# Shaping a minibinder against an Ideonella DUF1801 domain-containing protein

The surface that the binder covers on the DUF1801 domain-containing protein from Ideonella runs from a helical stretch near the N-terminus onto neighbouring strands and loops. The binder has 64 residues and three helices. All structures here are predicted, and the outcomes come from scoring their interfaces, with nothing measured.

Target sequence: MRHAGRNKALVASWIDFLSPPLRELAESVRRQVRQAGPELAESIQWGKLVFSVDSLPVLALVPARGHLNLQMLQGAHWPAAVLAERPALGGARQWRLDPAAAVDPVLLEMVVSAALVQARERLDRSPPRRDEP

Starting binder: SHLSIEAKVRRLFRYFWPPPGQVDVDSDEGLSEEDFEAFKRRISGVPNWEEKLDKALAAIEAAQ

This is the structural model for those sequences.
Amino acid sequence: MRHAGRNKALVASWIDFLSPPLRELAESVRRQVRQAGPELAESIQWGKLVFSVDSLPVLALVPARGHLNLQMLQGAHWPAAVLAERPALGGARQWRLDPAAAVDPVLLEMVVSAALVQARERLDRSPPRRDEP
Amino acid sequence: SHLSIEAKVRRLFRYFWPPPGQVDVDSDEGLSEEDFEAFKRRISGVPNWEEKLDKALAAIEAAQ
Repeated sequence: MRHAGRNKALVASWIDFLSPPLRELAESVRRQVRQAGPELAESIQWGKLVFSVDSLPVLALVPARGHLNLQMLQGAHWPAAVLAERPALGGARQWRLDPAAAVDPVLLEMVVSAALVQARERLDRSPPRRDEP
Repeated sequence: SHLSIEAKVRRLFRYFWPPPGQVDVDSDEGLSEEDFEAFKRRISGVPNWEEKLDKALAAIEAAQ
């Protein structure tokens, strides 16, 4: 239950080792994702900043050499408005985020909302096995 | 803490750096030596990187 402090320290360390432009971008995206999805937990898994709901990974921020990629997980679909702006995402699981360009906060919020809706649908179909109903 | 600097950096690299093209099924090779050298170059430019390296490894161990 209380792994949040360890994960926050780990995420902070992960950000510290990004180049300065990527560090600034990662902090900005992290802030916006958490604002749009306050129930999301963060961790470092597979070299990525992973955002999860109820332990289900749904989004990841992936470092590359000169940019970051925002990755949809669990086979989630990009919202139609995002695809209208970025048609090349239609067959991809990643959205390239360049540090020199502003990330459109409306599109980012749409991505977070879509990831949460699709995650909740998955969780409703396969609820956690527990001693409860 | 008694690891060489390079051994510490390699441990950090394997934890913080995904292989290129991780979502690409064609990417079956692990992290390359070129990727490790690029990572070393990047972190050597981070202010106070030796102290931050030790803190990062401690955070990784605490998360295990």

At the outset, binder Leu12, Ile43 and Lys52 surround target Phe17, while binder Tyr15, Ala59 and Ile60 meet target Leu10. Binder Phe16 rests against target Ser13, Trp14 and Ile44. Each mutant is made from and compared with the current lead, initially this starting design.

## L53Q and A59G

In helix 3, binder Leu53 grazes target Phe17 and Ala59 lies against target Leu10. With glutamine and glycine there, predicted affinity decreases. Gln53 has no stable contact and Gly59 scarcely reaches Leu10. Lost nonpolar surface and a more flexible helix may outweigh the contacts gained by a binder loop.

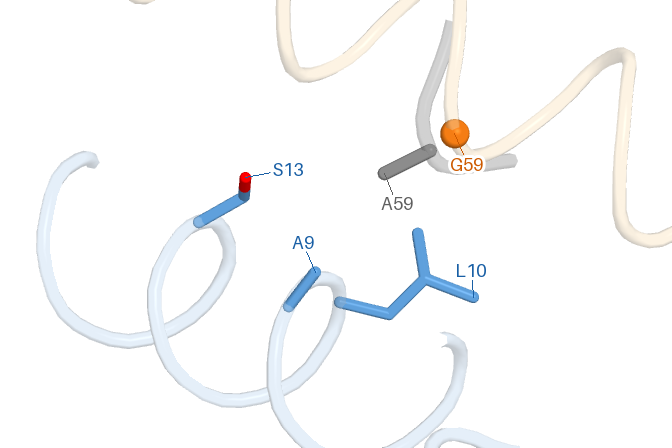
A59G is shown near target Ala9, Leu10 and Ser13, with the old side chain gray, the new residue orange and target residues blue. Each close-up shows one of several predicted models, with close polar atoms joined by dashes; the text goes by what most predictions agree on, which may be fewer bonds.

## K52M and K55L

Two helix 3 lysines become nonpolar: Lys52, which touches target Phe17, and Lys55, which has no lasting target partner. Computed binding goes down. The mutant cannot be placed reliably, so any role for the lost charges is conjecture.

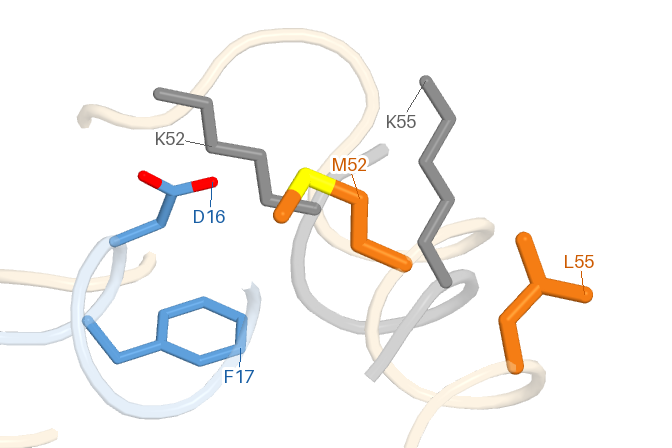
K52M and K55L are shown with target Asp16 and Phe17.

## L12V and L53M

Binder Leu12 in helix 1 presses on target Phe17, which Leu53 only brushes. This mutant is a poorer predicted binder, and its pose is uncertain. Valine, being shorter and less suited to helices, may cover the ring less well.

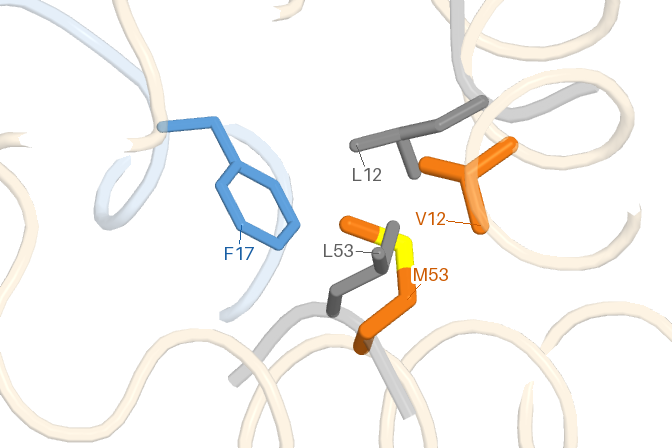
L12V and L53M are shown with target Phe17.

## L53A and A59G

Both changes shorten binder side chains, Leu53 at the edge of target Phe17 and Ala59 on target Leu10. The pair is predicted to impair binding. No dependable pose emerges, though weakened packing along helix 3 is plausible.

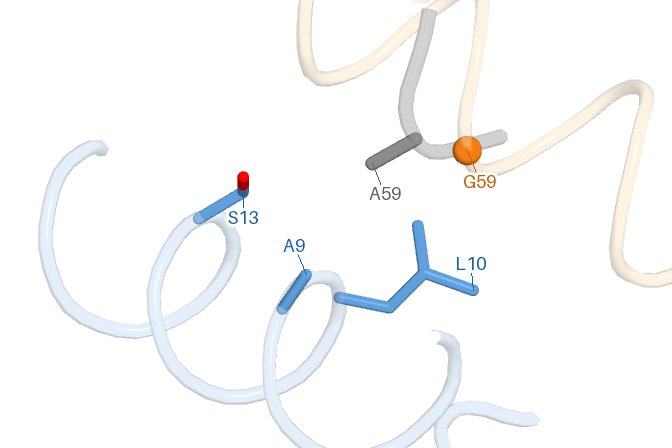
A59G appears beside target Ala9, Leu10 and Ser13.

## V23I and R42M

Binder loop residue Val23 skims target Lys48 and Gln71. Arg42, in helix 2, hydrogen-bonds to the backbone of target Phe17 and lies along target Leu18 and Ser19. The mutant is inferior by the score. Neither new residue holds a contact, and binder Asp35 loses its salt bridge to target Arg65. Methionine's inability to donate a side-chain hydrogen bond may contribute.

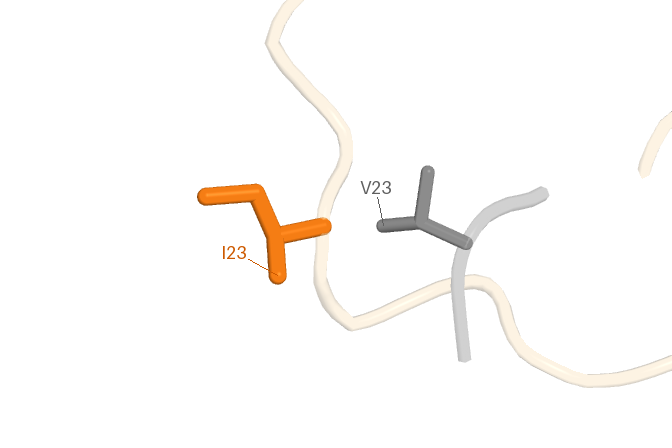
V23I is shown with the old binder laid onto the new pose and no target residue close enough to draw.

## V23F and L53F

Phenylalanines replace binder Val23, lightly touching target Lys48 and Gln71, and Leu53, at the margin of target Phe17. Predicted affinity decreases sharply. The rings may be too bulky, but there is no trustworthy pose in which to check.

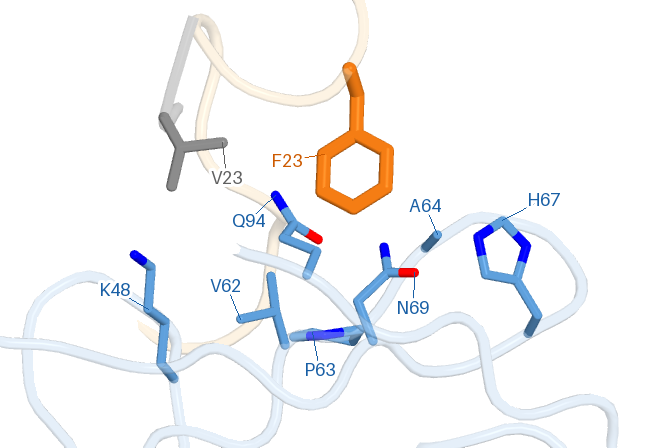
V23F, laid onto the earlier pose, is shown with target Lys48, Val62, Pro63, Ala64, His67, Asn69 and Gln94.

## V46Q and I60T

Binder loop residue Val46 brushes target Asp16, and Ile60 in helix 3 sits on target Leu10. With these polar replacements, computed binding goes down. Gln46 hydrogen-bonds to the Asp16 backbone and Thr60 still meets Leu10, so perhaps the new bond does not repay the cost of burying polar groups.

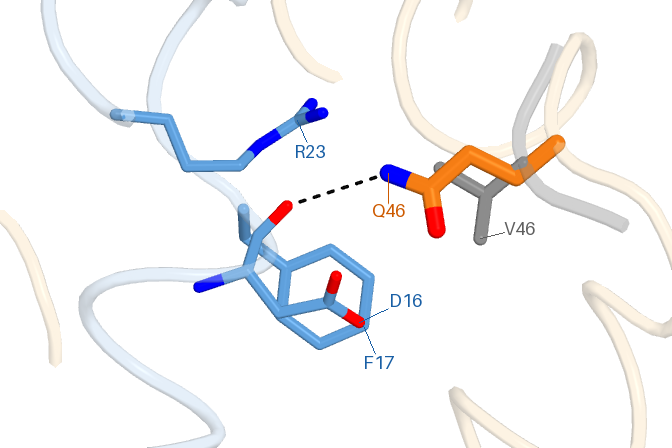
V46Q is shown with target Asp16, Phe17 and Arg23, the old binder laid onto the new pose.

## K52Y and A63D

In helix 3, Lys52 leans on target Phe17, and Ala63 just reaches target Arg6 and Leu10. The mutant is a far poorer predicted binder. Aspartate might in principle pair with arginine, but the pose is unresolved and the cause remains open.

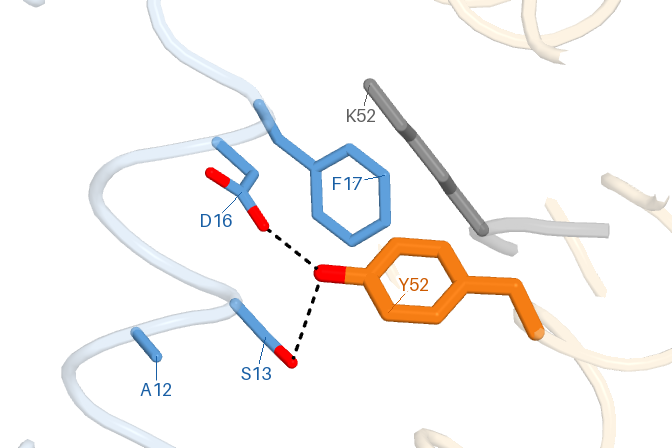
K52Y is shown with target Ala12, Ser13, Asp16 and Phe17.

## R42K and A62G

Binder Arg42 bonds to the backbone of target Phe17, while Ala62 in helix 3 grazes target Arg6. Predicted affinity decreases, and placement becomes unreliable. Lysine keeps the charge but lacks arginine's hydrogen-bonding geometry, and glycine may fray the helix.

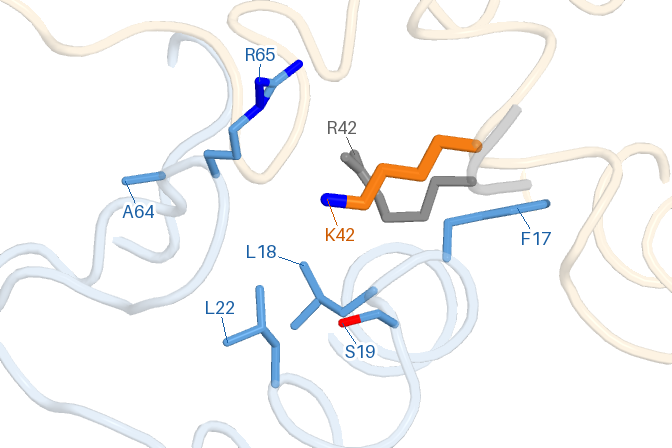
R42K is shown with target Phe17, Leu18, Ser19, Leu22, Ala64 and Arg65.

## K52L and L53W

Binder Lys52 and Leu53 both touch target Phe17, the leucine only faintly. Their replacement is predicted to impair binding severely, leaving no credible pose. As with L53F, an aromatic ring at position 53 accompanies a large loss, possibly by crowding the binder's helices.

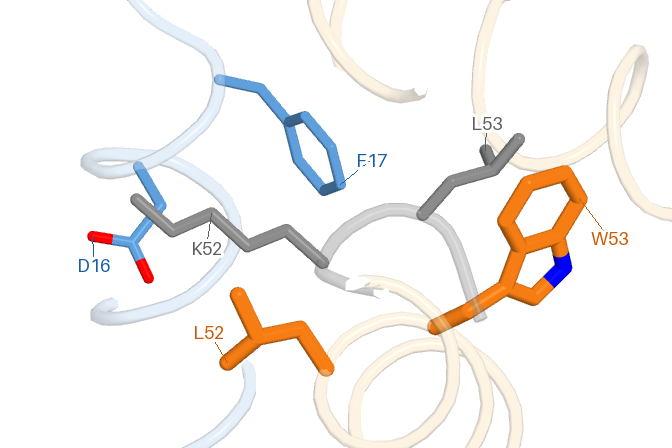
K52L and L53W appear with target Asp16 and Phe17.

## W17F and V25P

Binder Trp17 ends helix 1 against target Pro63, whereas loop residue Val25 has no regular target contact. Predicted affinity increases, and this mutant becomes the current lead.

The pose shifts, putting binder Phe17 on target Trp46 and Gly47, whose backbones now hydrogen-bond to that of binder Phe16. Binder Leu31 also reaches Trp46, while some earlier contacts disappear, including the salt bridge to target Arg65. The smaller ring may let the backbones approach, although proline could also help by stiffening its loop.

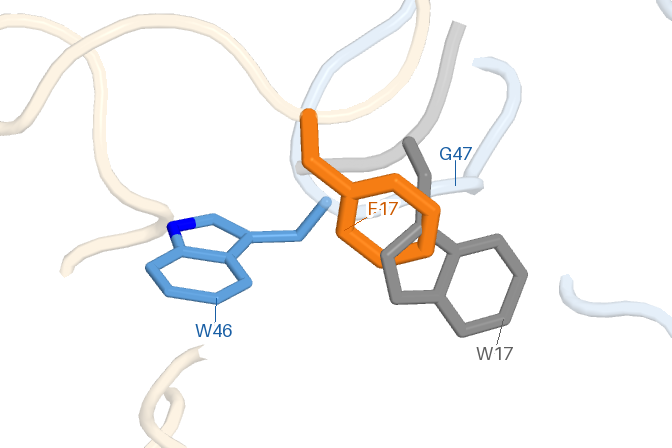
W17F is shown with target Trp46 and Gly47, the old binder laid onto the new pose.

## P18H and L31Y

Among the binder's loop residues, Pro18 skims target Ile44, Gln45 and Trp46, and Leu31 rests on Trp46. The mutant is superior by the score, and both changes are carried forward. His18 has no stable contact, Tyr31 only grazes Trp46, and binder Phe16 loses its backbone bond to Trp46. The contacts do not explain the gain.

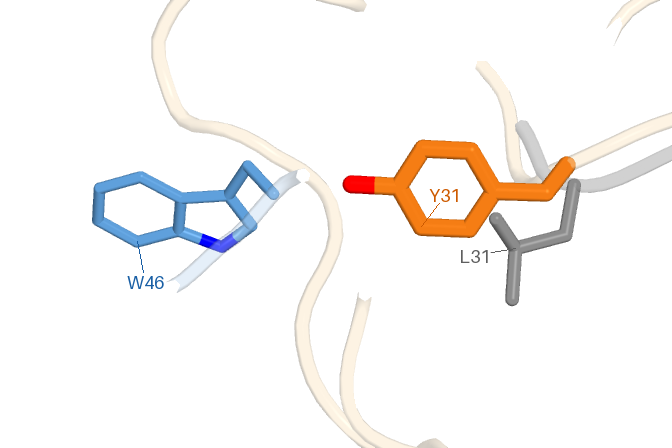
L31Y is shown beside target Trp46.

## I43W and Q64Y

Binder Ile43 in helix 2 abuts target Phe17, and the terminal Gln64 brushes target Arg2 and Arg6. Computed binding goes down steeply. Trp43 still meets Phe17 and Tyr64 lies on Arg6, so the contacts reveal no cause, though tryptophan may be too large for its site.

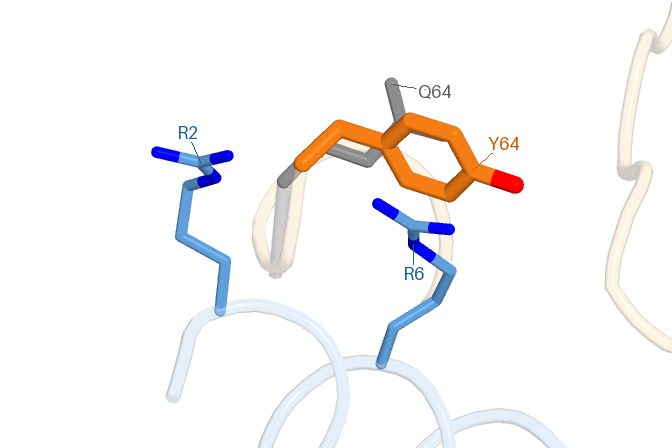
Q64Y is shown with target Arg2 and Arg6.

## P20A and E29A

Alanines replace binder loop residues Pro20 and Glu29, neither of which consistently touches the target. The result is a better predicted binder and becomes the current lead. Ala20 settles against target Gln45 and hydrogen-bonds to it through its own backbone, while Ala29 has no steady partner. Removing proline frees a backbone amide and relaxes the loop, which may permit this bond, but a contribution from E29A cannot be excluded.

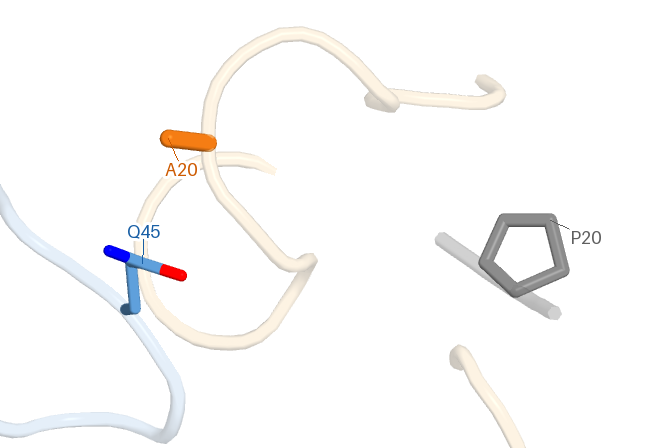
P20A is shown with target Gln45, the old binder laid onto the new pose.

## K52Y and A63K

In the current lead, Lys52 touches target Phe17 and forms a salt bridge with target Asp16, close to the like-charged target Arg23. Binder Ala63 sits on target Arg6. This mutant is far inferior by the score. Tyr52 retains only the Phe17 contact, Lys63 meets target Gly5 and Arg6, and binder Ala20 loses its bond to target Gln45. The missing polar interactions probably outweigh the packing gained elsewhere.

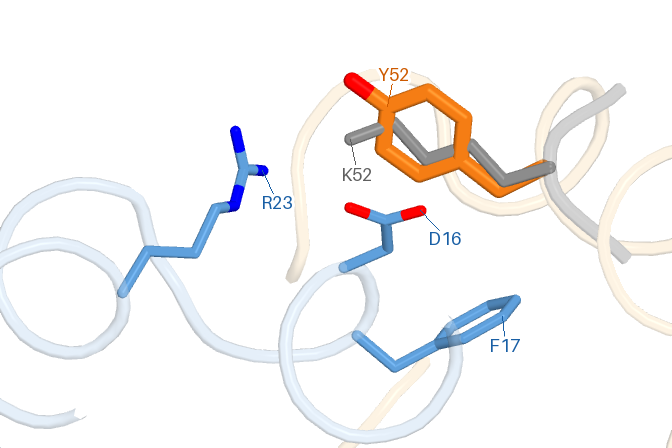
K52Y is shown with target Asp16, Phe17 and Arg23.

## R42P and I43M

In helix 2, Arg42 now lies on target Pro63 and Ile43 on target Phe17. These changes are predicted to impair binding. Met43 keeps its contact, but Pro42 does not, and binder Phe17 loses a backbone bond that the current lead makes to target Trp46. Proline may distort the helix.

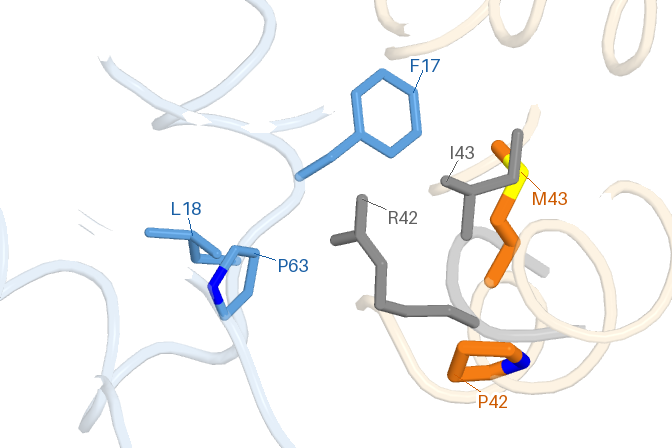
R42P and I43M are shown with target Phe17, Leu18 and Pro63.

## Y15W and A56Y

Binder Tyr15 in helix 1 grazes target Arg6 and Leu10, and Ala56 in helix 3 just reaches target Ser13 and Phe17. Predicted affinity is essentially unchanged, and the current lead stays. Trp15 engages Arg6 and Leu10 more fully, while Tyr56 covers target Ala12, Ser13 and Asp16, hydrogen-bonding to the aspartate. These gains may be offset by the loss of binder Phe17's bond to target Trp46 and of Ala20's packing on target Gln45.

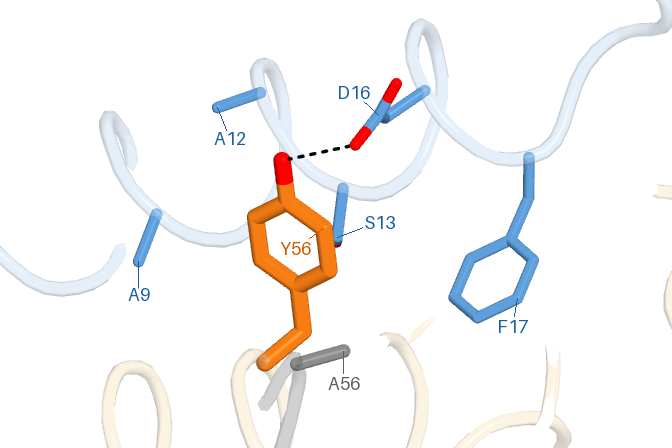
A56Y is shown with target Ala9, Ala12, Ser13, Asp16 and Phe17.

## F16L and Q64M

Binder Phe16 nestles among target Leu10, Ser13, Trp14 and Ile44, its backbone bonded to target Trp46 and Gly47. Binder Gln64 lies on target Arg6. With both replaced, computed binding goes down. Leu16 keeps only the Ile44 contact and the Gly47 bond, and Met64 hardly reaches Arg6. Leucine seems too small to span the patch that the ring covers.

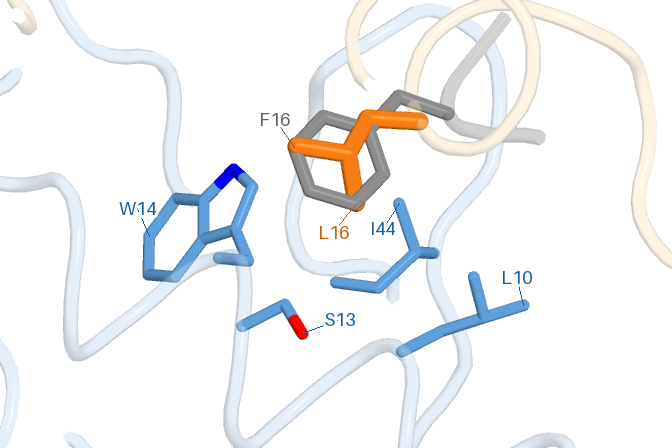
F16L is shown with target Leu10, Ser13, Trp14 and Ile44.

## Y15R and I60R

Arginines replace binder Tyr15, lightly touching target Arg6 and Leu10, and Ile60, seated on target Ala9 and Leu10. The mutant is a poorer predicted binder. In a shifted pose, Arg15 meets Leu10, Arg60 holds no contact, and hydrogen bonds to target Gln45 and Trp46 are lost. Positive charge probably suits this nonpolar patch beside Arg6 poorly.

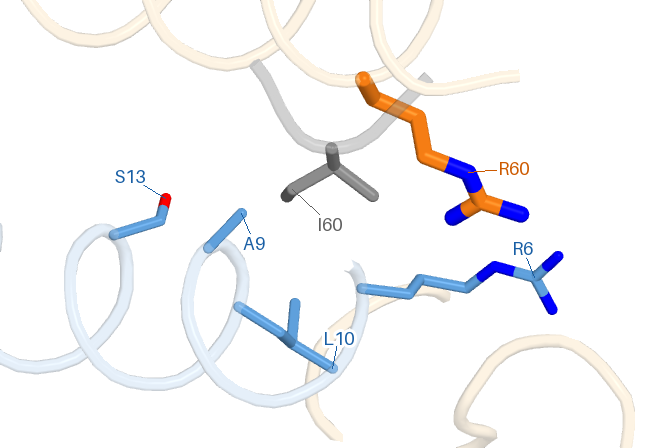
I60R is shown with target Arg6, Ala9, Leu10 and Ser13.

## W17F, P18H, P20A, V25P, E29A and L31Y together

The best design overall carries these six changes. It is a far better predicted binder than the start, with a confidently modelled interface.

Final binder: SHLSIEAKVRRLFRYFFHPAGQVDPDSDAGYSEEDFEAFKRRISGVPNWEEKLDKALAAIEAAQ

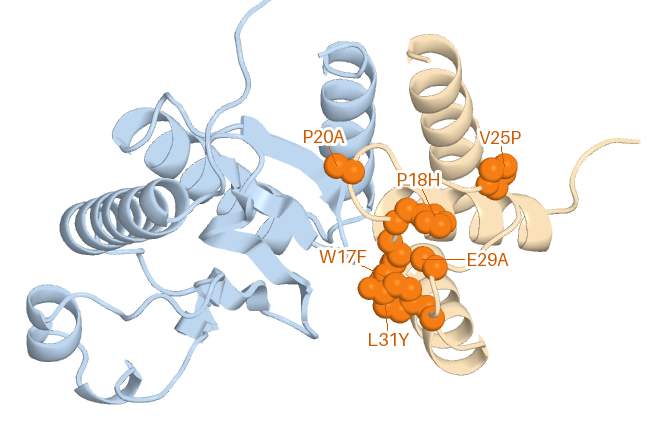
The whole final complex is shown with the target pale blue, the binder pale orange and side chains that differ from the start as orange spheres.

Because the changes come in pairs, preferences at single positions are inferences. The predictions favor phenylalanine at binder positions 16 and 17, one ring covering the patch around target Trp14 and the other lying on target Trp46 and Gly47, with backbone hydrogen bonds to that loop. They also favor alanine over proline at position 20, beside target Gln45.

Around target Phe17, the favored binder residues are the moderately sized aliphatic Leu12, Ile43 and Val46, together with Lys52, whose chain touches the ring while its charge pairs with target Asp16. Binder Ile60 supplies nonpolar cover for target Ala9 and Leu10, Arg42 reaches target Pro63, and Ala63 and Gln64 meet target Arg6. The predictions disfavor aromatic bulk at binder positions 43, 52 and 53, polar or charged residues at 60, and new glycines or prolines within the helices. Added contacts alone do not reliably raise predicted affinity, especially when hydrogen bonds to target Gln45 or Trp46 are given up for them.